# Mutations at the interface of a minibinder and a helix-turn-helix regulator

The target is a helix-turn-helix transcriptional regulator.

Target sequence: MGIGSRLSELMRHRGTNANELAQKIGVAPTTIYSMIKRDSKKADIEVLIKIARELQVDAEYFCNGTPSASAPAAPSYEDMEELIARNGKNLSAEEKIKLIKLLSELE

Starting minibinder sequence: SSEFLKGFSPEDRKIAEAIRSLFLELPDIIEEEFEKPGGDKEFAERVYRNLPKIYARMIRLFEYIERKNQ

Predicted starting complex, target first:
């Protein structure tokens, strides 16, 4: 289940819709519709955080993550570094390493 | 140009922008690695299998940086 499917499910449970939610968080309704239709595609992290705050869940909810129960072992440091390096736009190597180290230290 | 980032230090803004970009593009990055000739399918599969943890960590770090800069 992707981010869009989780969002759609939460909206149903809260009794809200994309137009109402978009109005409350200050985005265009098409922003919400696009996230729902792209179940396994792109999501804007800032919009997700605004939605999570409005609907009173942790933003992690949308990622199918439970911190402990069903998650596989965390990816290796090398996996995160390689992924970020491939997607890094203007980040220096030092800045990419800093980001990967920060990601690996969070619990 | 995001309101989240207005008060961030230049270094923290750069990191936050990198997280935002990665979060947005991660599905495409995984798909490209599966599809392209010579792609690292084992790496892409590991990232895919760990997506919930990776997304959660990006969210937590983004929120940490936000709090640090408020």
């Amino acid at each position: 289940m992707g981010i869009g499917s989780r969002l759609s499910e939460l909206m149903r449970h809260r009794g809200t819709n994309a137009n109402e939610l978009a109005q409350k968080i200050g985005v265009a309704p098409t922003t919400i519709y696009s996230m729902i239709k792209r179940d396994s595609k792109k999501a804007d992290i800032e919009v997700l955080i605004k939605i999570a705050r409005e609907l009173q869940v942790d933003a992690e909810y949308f990622c199918n993550g439970t911190p402990s129960a069903s998650a596989p072992a965390a990816p290796s440091y090398e996996d995160m570094e390689e992924l970020i390096a491939r997607n890094g736009k203007n980040l220096s190597a030092e800045e990419k390493i800093k980001l990967i180290k920060l990601l690996s230290e969070l619990e | 140009s995001s309101e989240f980032l207005k008060g961030f230090s230049p270094e923290d803004r750069k990191i936050a922008e990198a997280i935002r970009s990665l979060f947005l593009e991660l599905p495409d990055i995984i798909e490209e690695e599966f599809e392209k000739p010579g792609g690292d399918k084992e790496f892409a599969e590991r990232v895919y299998r760990n997506l919930p943890k990776i997304y959660a960590r990006m969210i937590r770090l983004f929120e940490y940086i936000e709090r640090k800069n408020q």

All structures and effects described here are computed predictions, and no binding has been measured.

## The binder's N-terminal loop and first helix

The first candidate makes three mutations in the binder: F4L, L22I and I29H. In the starting design, which is the initial reference, loop residue F4 lies against target E46, I49 and K50, while L22 and I29 in helix 1 meet target N87. Predicted engagement of the target is essentially unchanged, and the mutations are not kept. L4 only grazes E46, I22 stays on N87, and H29 hydrogen-bonds to it, so small losses and gains may cancel.

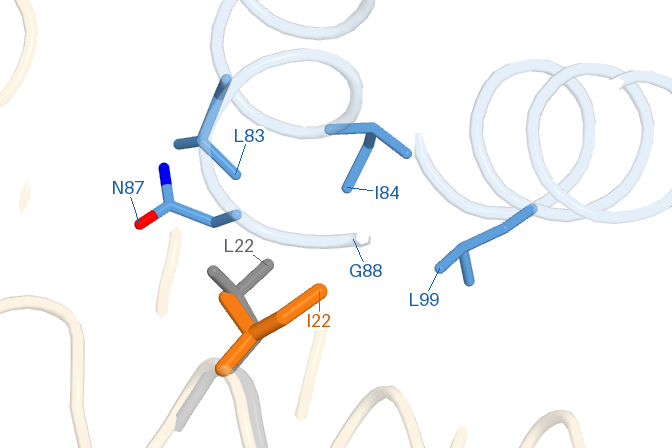
L22I, with the old side chain in gray, the new one in orange, and target L83, I84, N87, G88 and L99 in blue. Only one of the repeated predictions is pictured each time, with dashes for its possible hydrogen bonds; only those that persist from model to model count as bonds in the text.

The next candidate combines K14W, I15W and F23M in helix 1. K14 contacts target L91 and pairs with E95, I15 brushes target L99, and F23 nestles among target I3, A43, I45 and L48. Should these mutations be adopted, the target is expected to be held more weakly. The variant cannot be placed reliably, which leaves the responsible mutation unidentified.

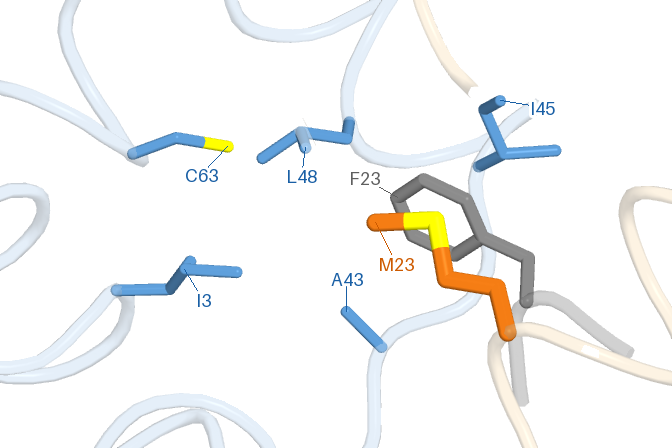
F23M among target I3, A43, I45, L48 and C63.

## Contacts along both binder helices

P52I replaces a helix 2 proline that rests on target N64. The mutation is predicted to destabilize the complex severely, and no dependable binding geometry emerges. Proline may set the local backbone shape, or the branched isoleucine may not fit here.

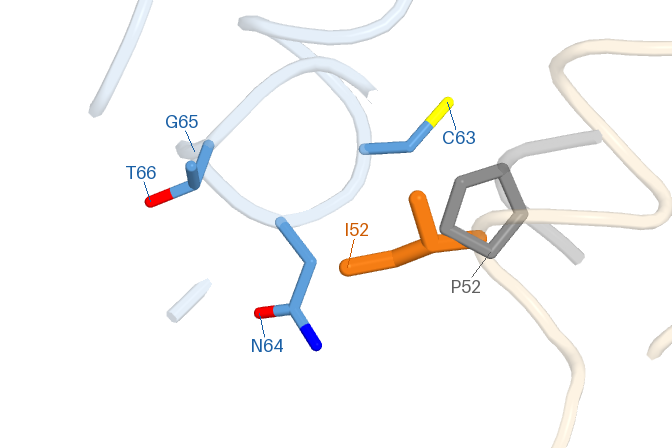
P52I beside target C63, N64, G65 and T66.

R20H, P27N and R60S arrive together. In helix 1, R20 forms salt bridges with target D44 and E46 and touches I45, while P27 meets target K41; in helix 2, R60 pairs with target E60. The computed verdict is much worse binding, with no trustworthy pose. Removing both arginines from acidic partners is a plausible cause, although neither is tested alone.

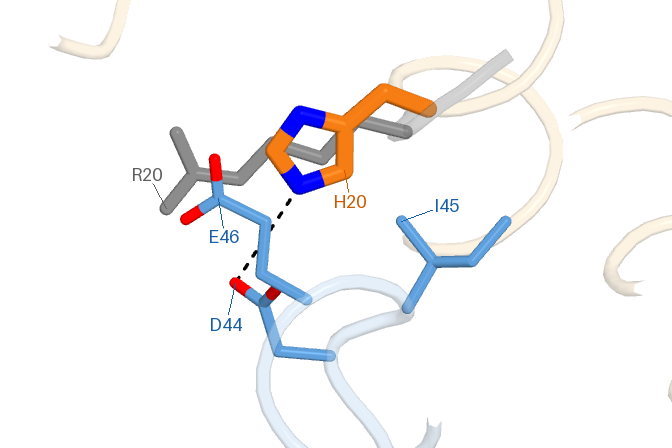
R20H next to target D44, I45 and E46.

Another candidate carries L26R, R60Y and F62Y. L26 in helix 1 touches target L83, R60 pairs with target E60, and F62 in helix 2 covers target I45, E46 and I49. The predicted outcome is a large loss of affinity. The binder's placement is uncertain, but added polarity at hydrophobic contacts and the loss of a salt bridge could both contribute.

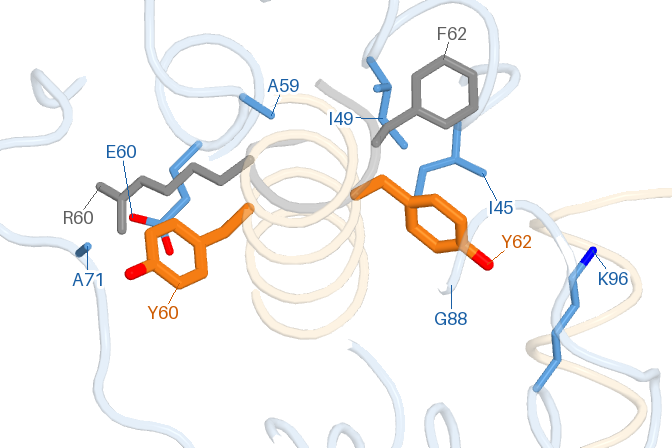
F62Y and R60Y with target residues including I45, I49, A59 and E60.

L26K, E31V and P52S alter the contacts with target L83, K41 and N64 respectively, that of E31 being marginal. In silico, affinity declines steeply relative to the reference, and the pose is unresolved. The result fits a dislike of charge at position 26, a need for proline at 52, or both.

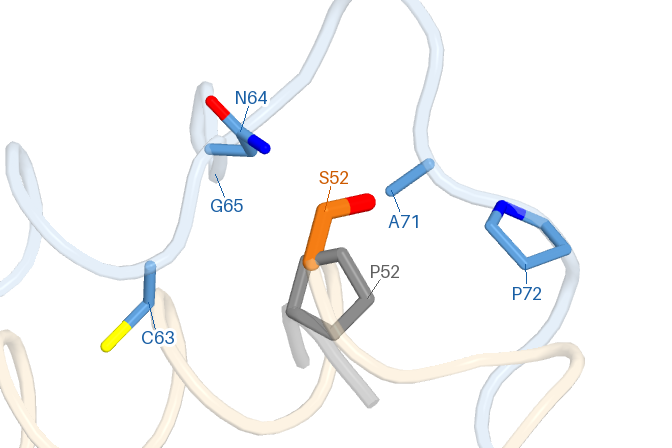
P52S, with the variant laid onto the earlier design's pose, near target C63, N64, G65, A71 and P72.

A18F, I19L and E31N all fall in helix 1, where A18 touches target L91, I19 touches target L99 and E31 skims target K41. Modelled engagement of the target persists at about the same level. F18 spreads over target I84, N87, G88, L91 and L99, whereas L19 hardly reaches L99 and N31 has no lasting partner. The ring's extra packing may be offset, or may simply be worth little.

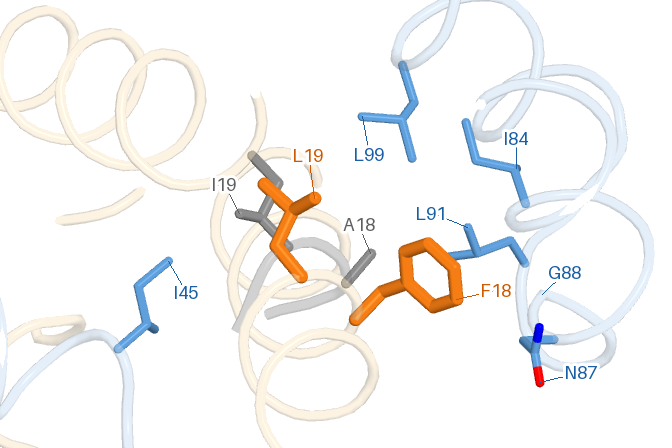
A18F and I19L with target residues including I84, N87, G88, L91 and L99.

F23V changes only the helix 1 ring that sits among target I3, A43, I45 and L48. With this mutation, the target is expected to be held more weakly. No reliable structure results, but valine is probably too short to fill this hydrophobic site. The earlier decline with methionine among the mutations is also compatible with a preference for the ring.

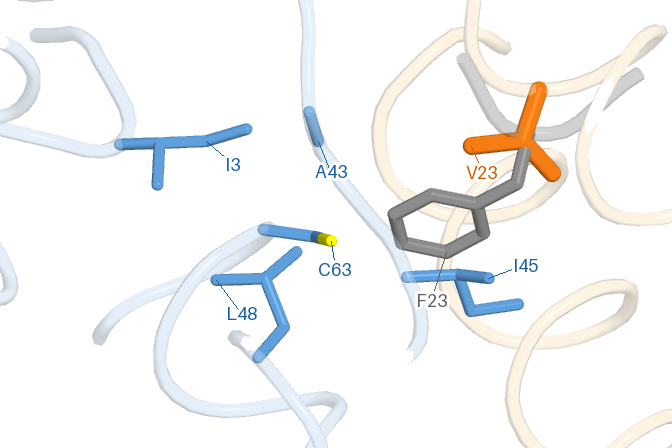
F23V among target I3, A43, I45, L48 and C63.

I29Q puts an amide in place of the helix 1 isoleucine lying on target N87. Predicted binding holds steady. Q29 keeps that contact, and binder E63 now reaches target I49. As with histidine, a polar side chain seems acceptable opposite the polar asparagine.

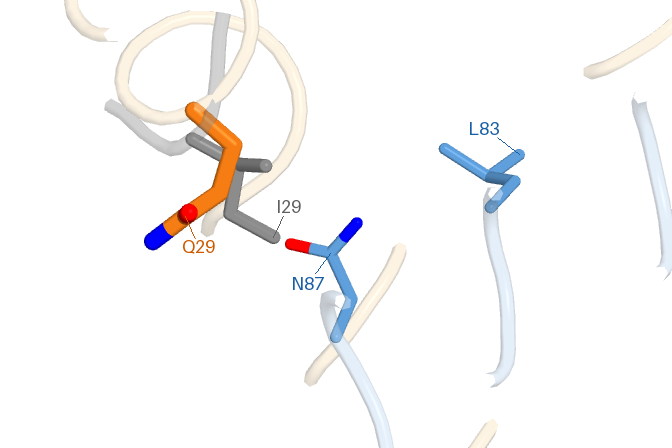
I29Q beside target L83 and N87.

## Around the target's acidic patch

S2N exchanges the loop serine that hydrogen-bonds to target E46. The prediction is no appreciable change in affinity. N2 finds no consistent partner, which suggests that this bond near the chain's end contributes little.

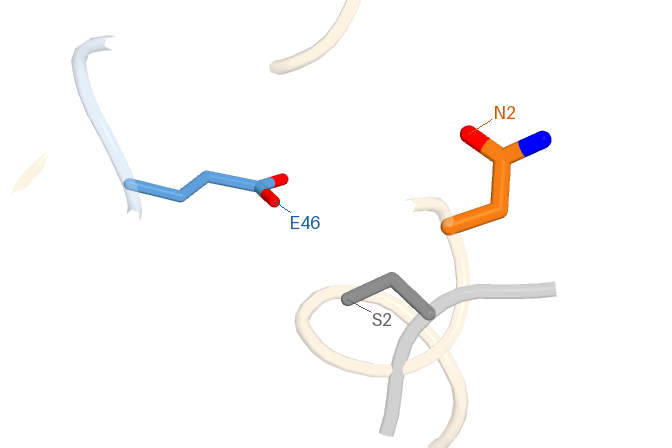
S2N near target E46.

R20Q, L22Q and F23I alter one turn of helix 1. R20 bridges to target D44 and E46, L22 meets target N87, and F23 occupies the hydrophobic site around target I45. Predicted engagement wanes sharply, and no pose is credible. Losing the ring probably costs something, as with F23V, and losing the arginine's charge may add to that cost.

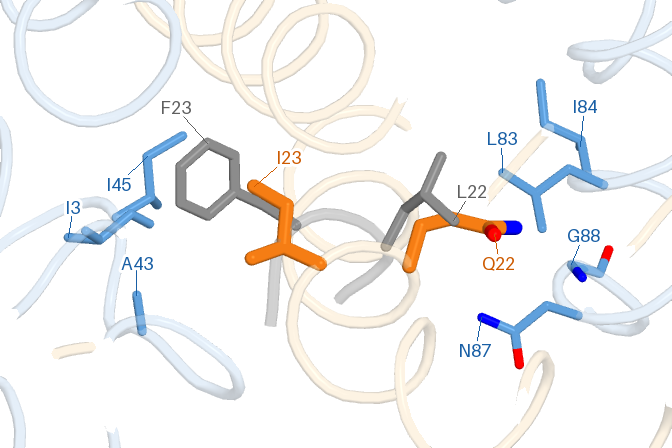
L22Q and F23I with target residues including I3, A43, I45 and N87.

## The target's C-terminal helices and its K41–D44 loop

K14L removes the helix 1 lysine that leans on target L91 and forms a salt bridge with E95. The mutation leaves the predicted stability of the complex about the same. L14 meets target K89 instead, and contacts shift elsewhere, with binder L24 leaving target K42. The salt bridge appears dispensable.

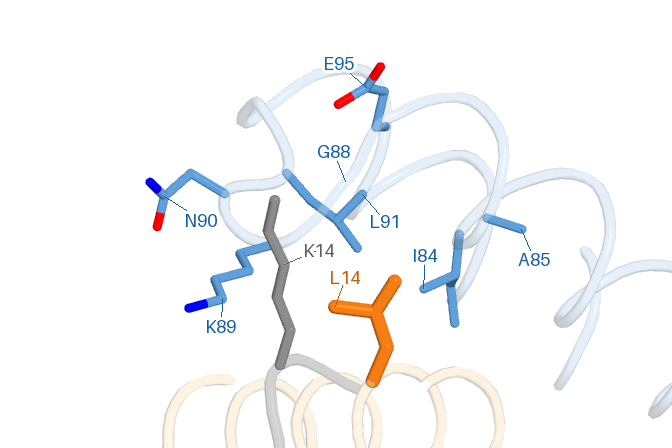
K14L with target residues including K89, L91 and E95.

I54G, R57L and I59E modify helix 2. I54 contacts target P75 and M80, R57 contacts target L103, and I59 sits against target I45 and A59. In silico, affinity falls far below that of the reference, and the binder has no well-defined position. Glycine may loosen the helix and glutamate may bury a charge, but their effects cannot be separated from that of R57L.

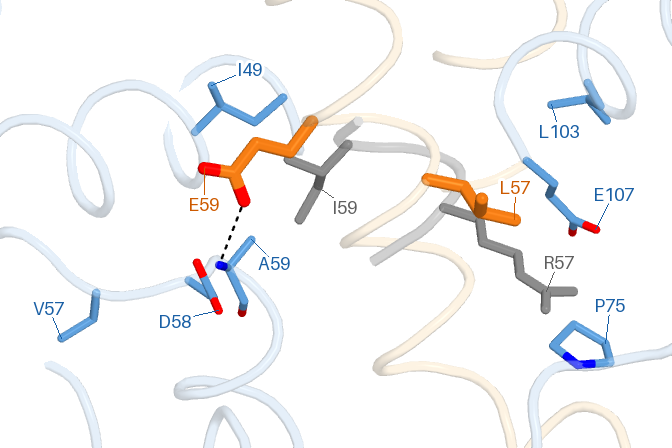
R57L and I59E with target residues including I49, D58, A59 and L103.

L24W enlarges a helix 1 residue that rests on target K42 in the reference, which is still the starting design. Predicted engagement intensifies, and this candidate becomes the reference. W24 covers both K42 and A43 of the target, probably because the broad indole offers this loop more surface than leucine does.

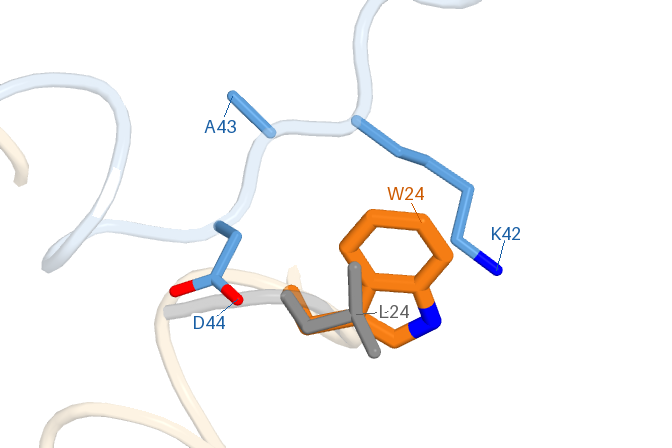
L24W against target K42, A43 and D44.

K14L is now made on the W24 background, where K14 lies against target I84 and G88 and hydrogen-bonds to the backbone of A85. Were it adopted, the target would be held about equally tightly in the prediction, so lysine stays. L14 touches target I84, G88 and K89, and this packing may make up for the missing bond.

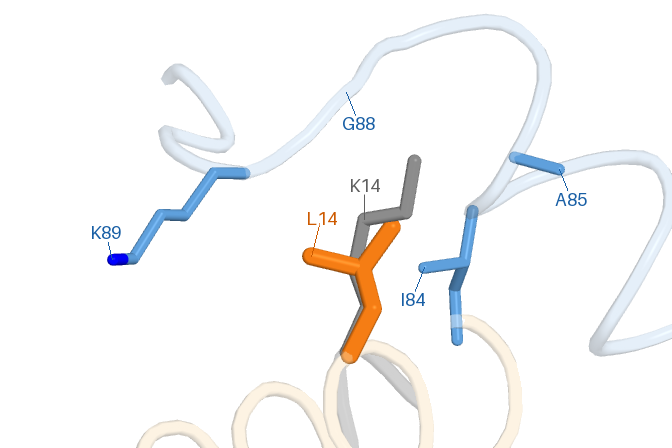
K14L beside target I84, A85, G88 and K89.

## The middle of the binder's second helix

I59H introduces a polar ring where isoleucine contacts target I45 and A59. The computed verdict is worse binding. H59 touches target I49, D58 and A59 and hydrogen-bonds to the A59 backbone, but it leaves I45, and binder R60 loses its salt bridge to target E60. The new bond apparently does not repay these losses.

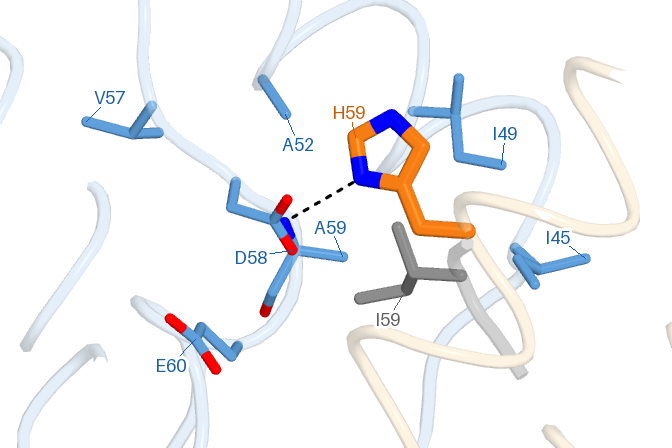
I59H with target residues including I45, I49, D58, A59 and E60.

I54D replaces an isoleucine that, in the current reference, lies on target L103 and S104. The predicted outcome is no real change in affinity, and isoleucine is retained. D54 touches target M80 and sits near the similarly charged target D79. These contacts do not explain why the charge is tolerated.

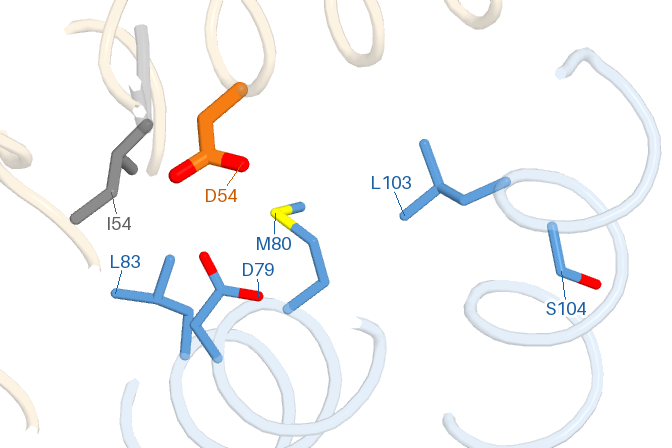
I54D with target D79, M80, L83, L103 and S104.

F4M in the loop is combined with Y55R and A56S in helix 2. F4 contacts target E46 and K50, Y55 contacts target C63, and A56 contacts target E60. In silico, affinity improves over the reference, and all three mutations are carried forward. M4 keeps the same partners. R55 lies along target I3 and C63 and hydrogen-bonds to the backbone of S40 and K41, while S56 bonds to target E60 and N64. Binder W24 also extends to target R38 and D44. The added hydrogen bonds are a likely source of the gain, though no mutation is isolated.

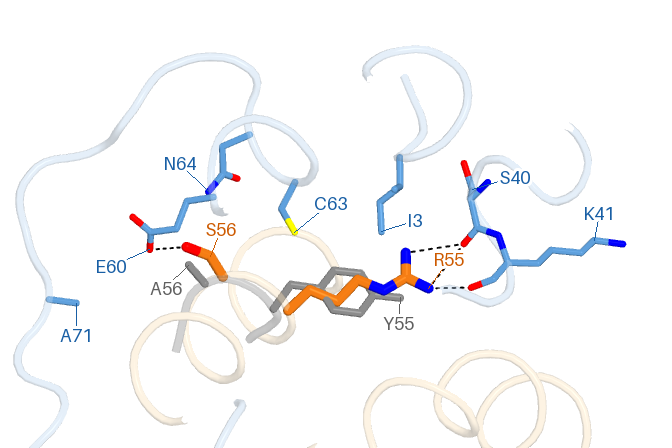
Y55R and A56S with target residues including I3, S40, K41, E60, C63 and N64.

## The interface as a whole

The best design carries F4M, L24W, Y55R and A56S. It has a confidently modelled interface and is predicted to bind far better than the starting design.

Final sequence: SSEMLKGFSPEDRKIAEAIRSLFWELPDIIEEEFEKPGGDKEFAERVYRNLPKIRSRMIRLFEYIERKNQ

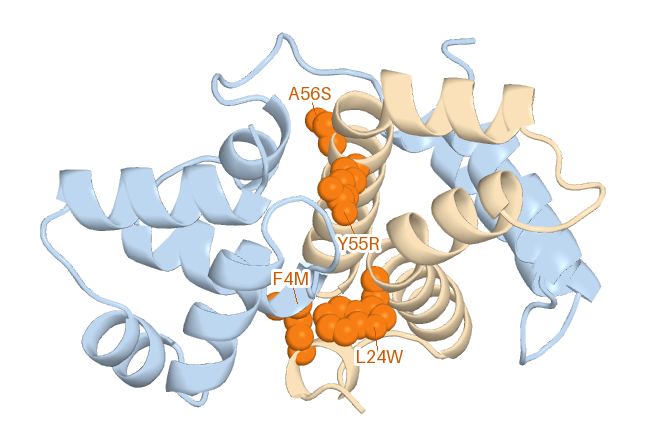
The whole final complex, with the target in pale blue, the binder in pale orange and the side chains that differ from the start as orange spheres.

The predictions favor a hydrophobic center around target I45, supplied by binder F23, I59 and F62. Single mutations support a large ring at 23 and an aliphatic side chain at 59, along with proline at 52 and a broad aromatic at 24 against the target's K42–A43 loop. Evidence from combined mutations is less direct, but favors keeping F62, a nonpolar residue at 26, and arginines at 20 and 60 opposite target D44, E46 and E60. It also favors a long hydrogen-bond donor at 55 and a small one at 56, tested only together with M4.

Binder positions 2, 14, 29 and 54 accept the single mutations tried with little predicted effect. Contacts with the target's C-terminal helices vary between models and are a less secure basis for design. The changes to avoid are shrinking F23, replacing P52 and making position 59 polar, and probably also placing a positive charge at 26 or removing the arginines that face the target's acidic residues.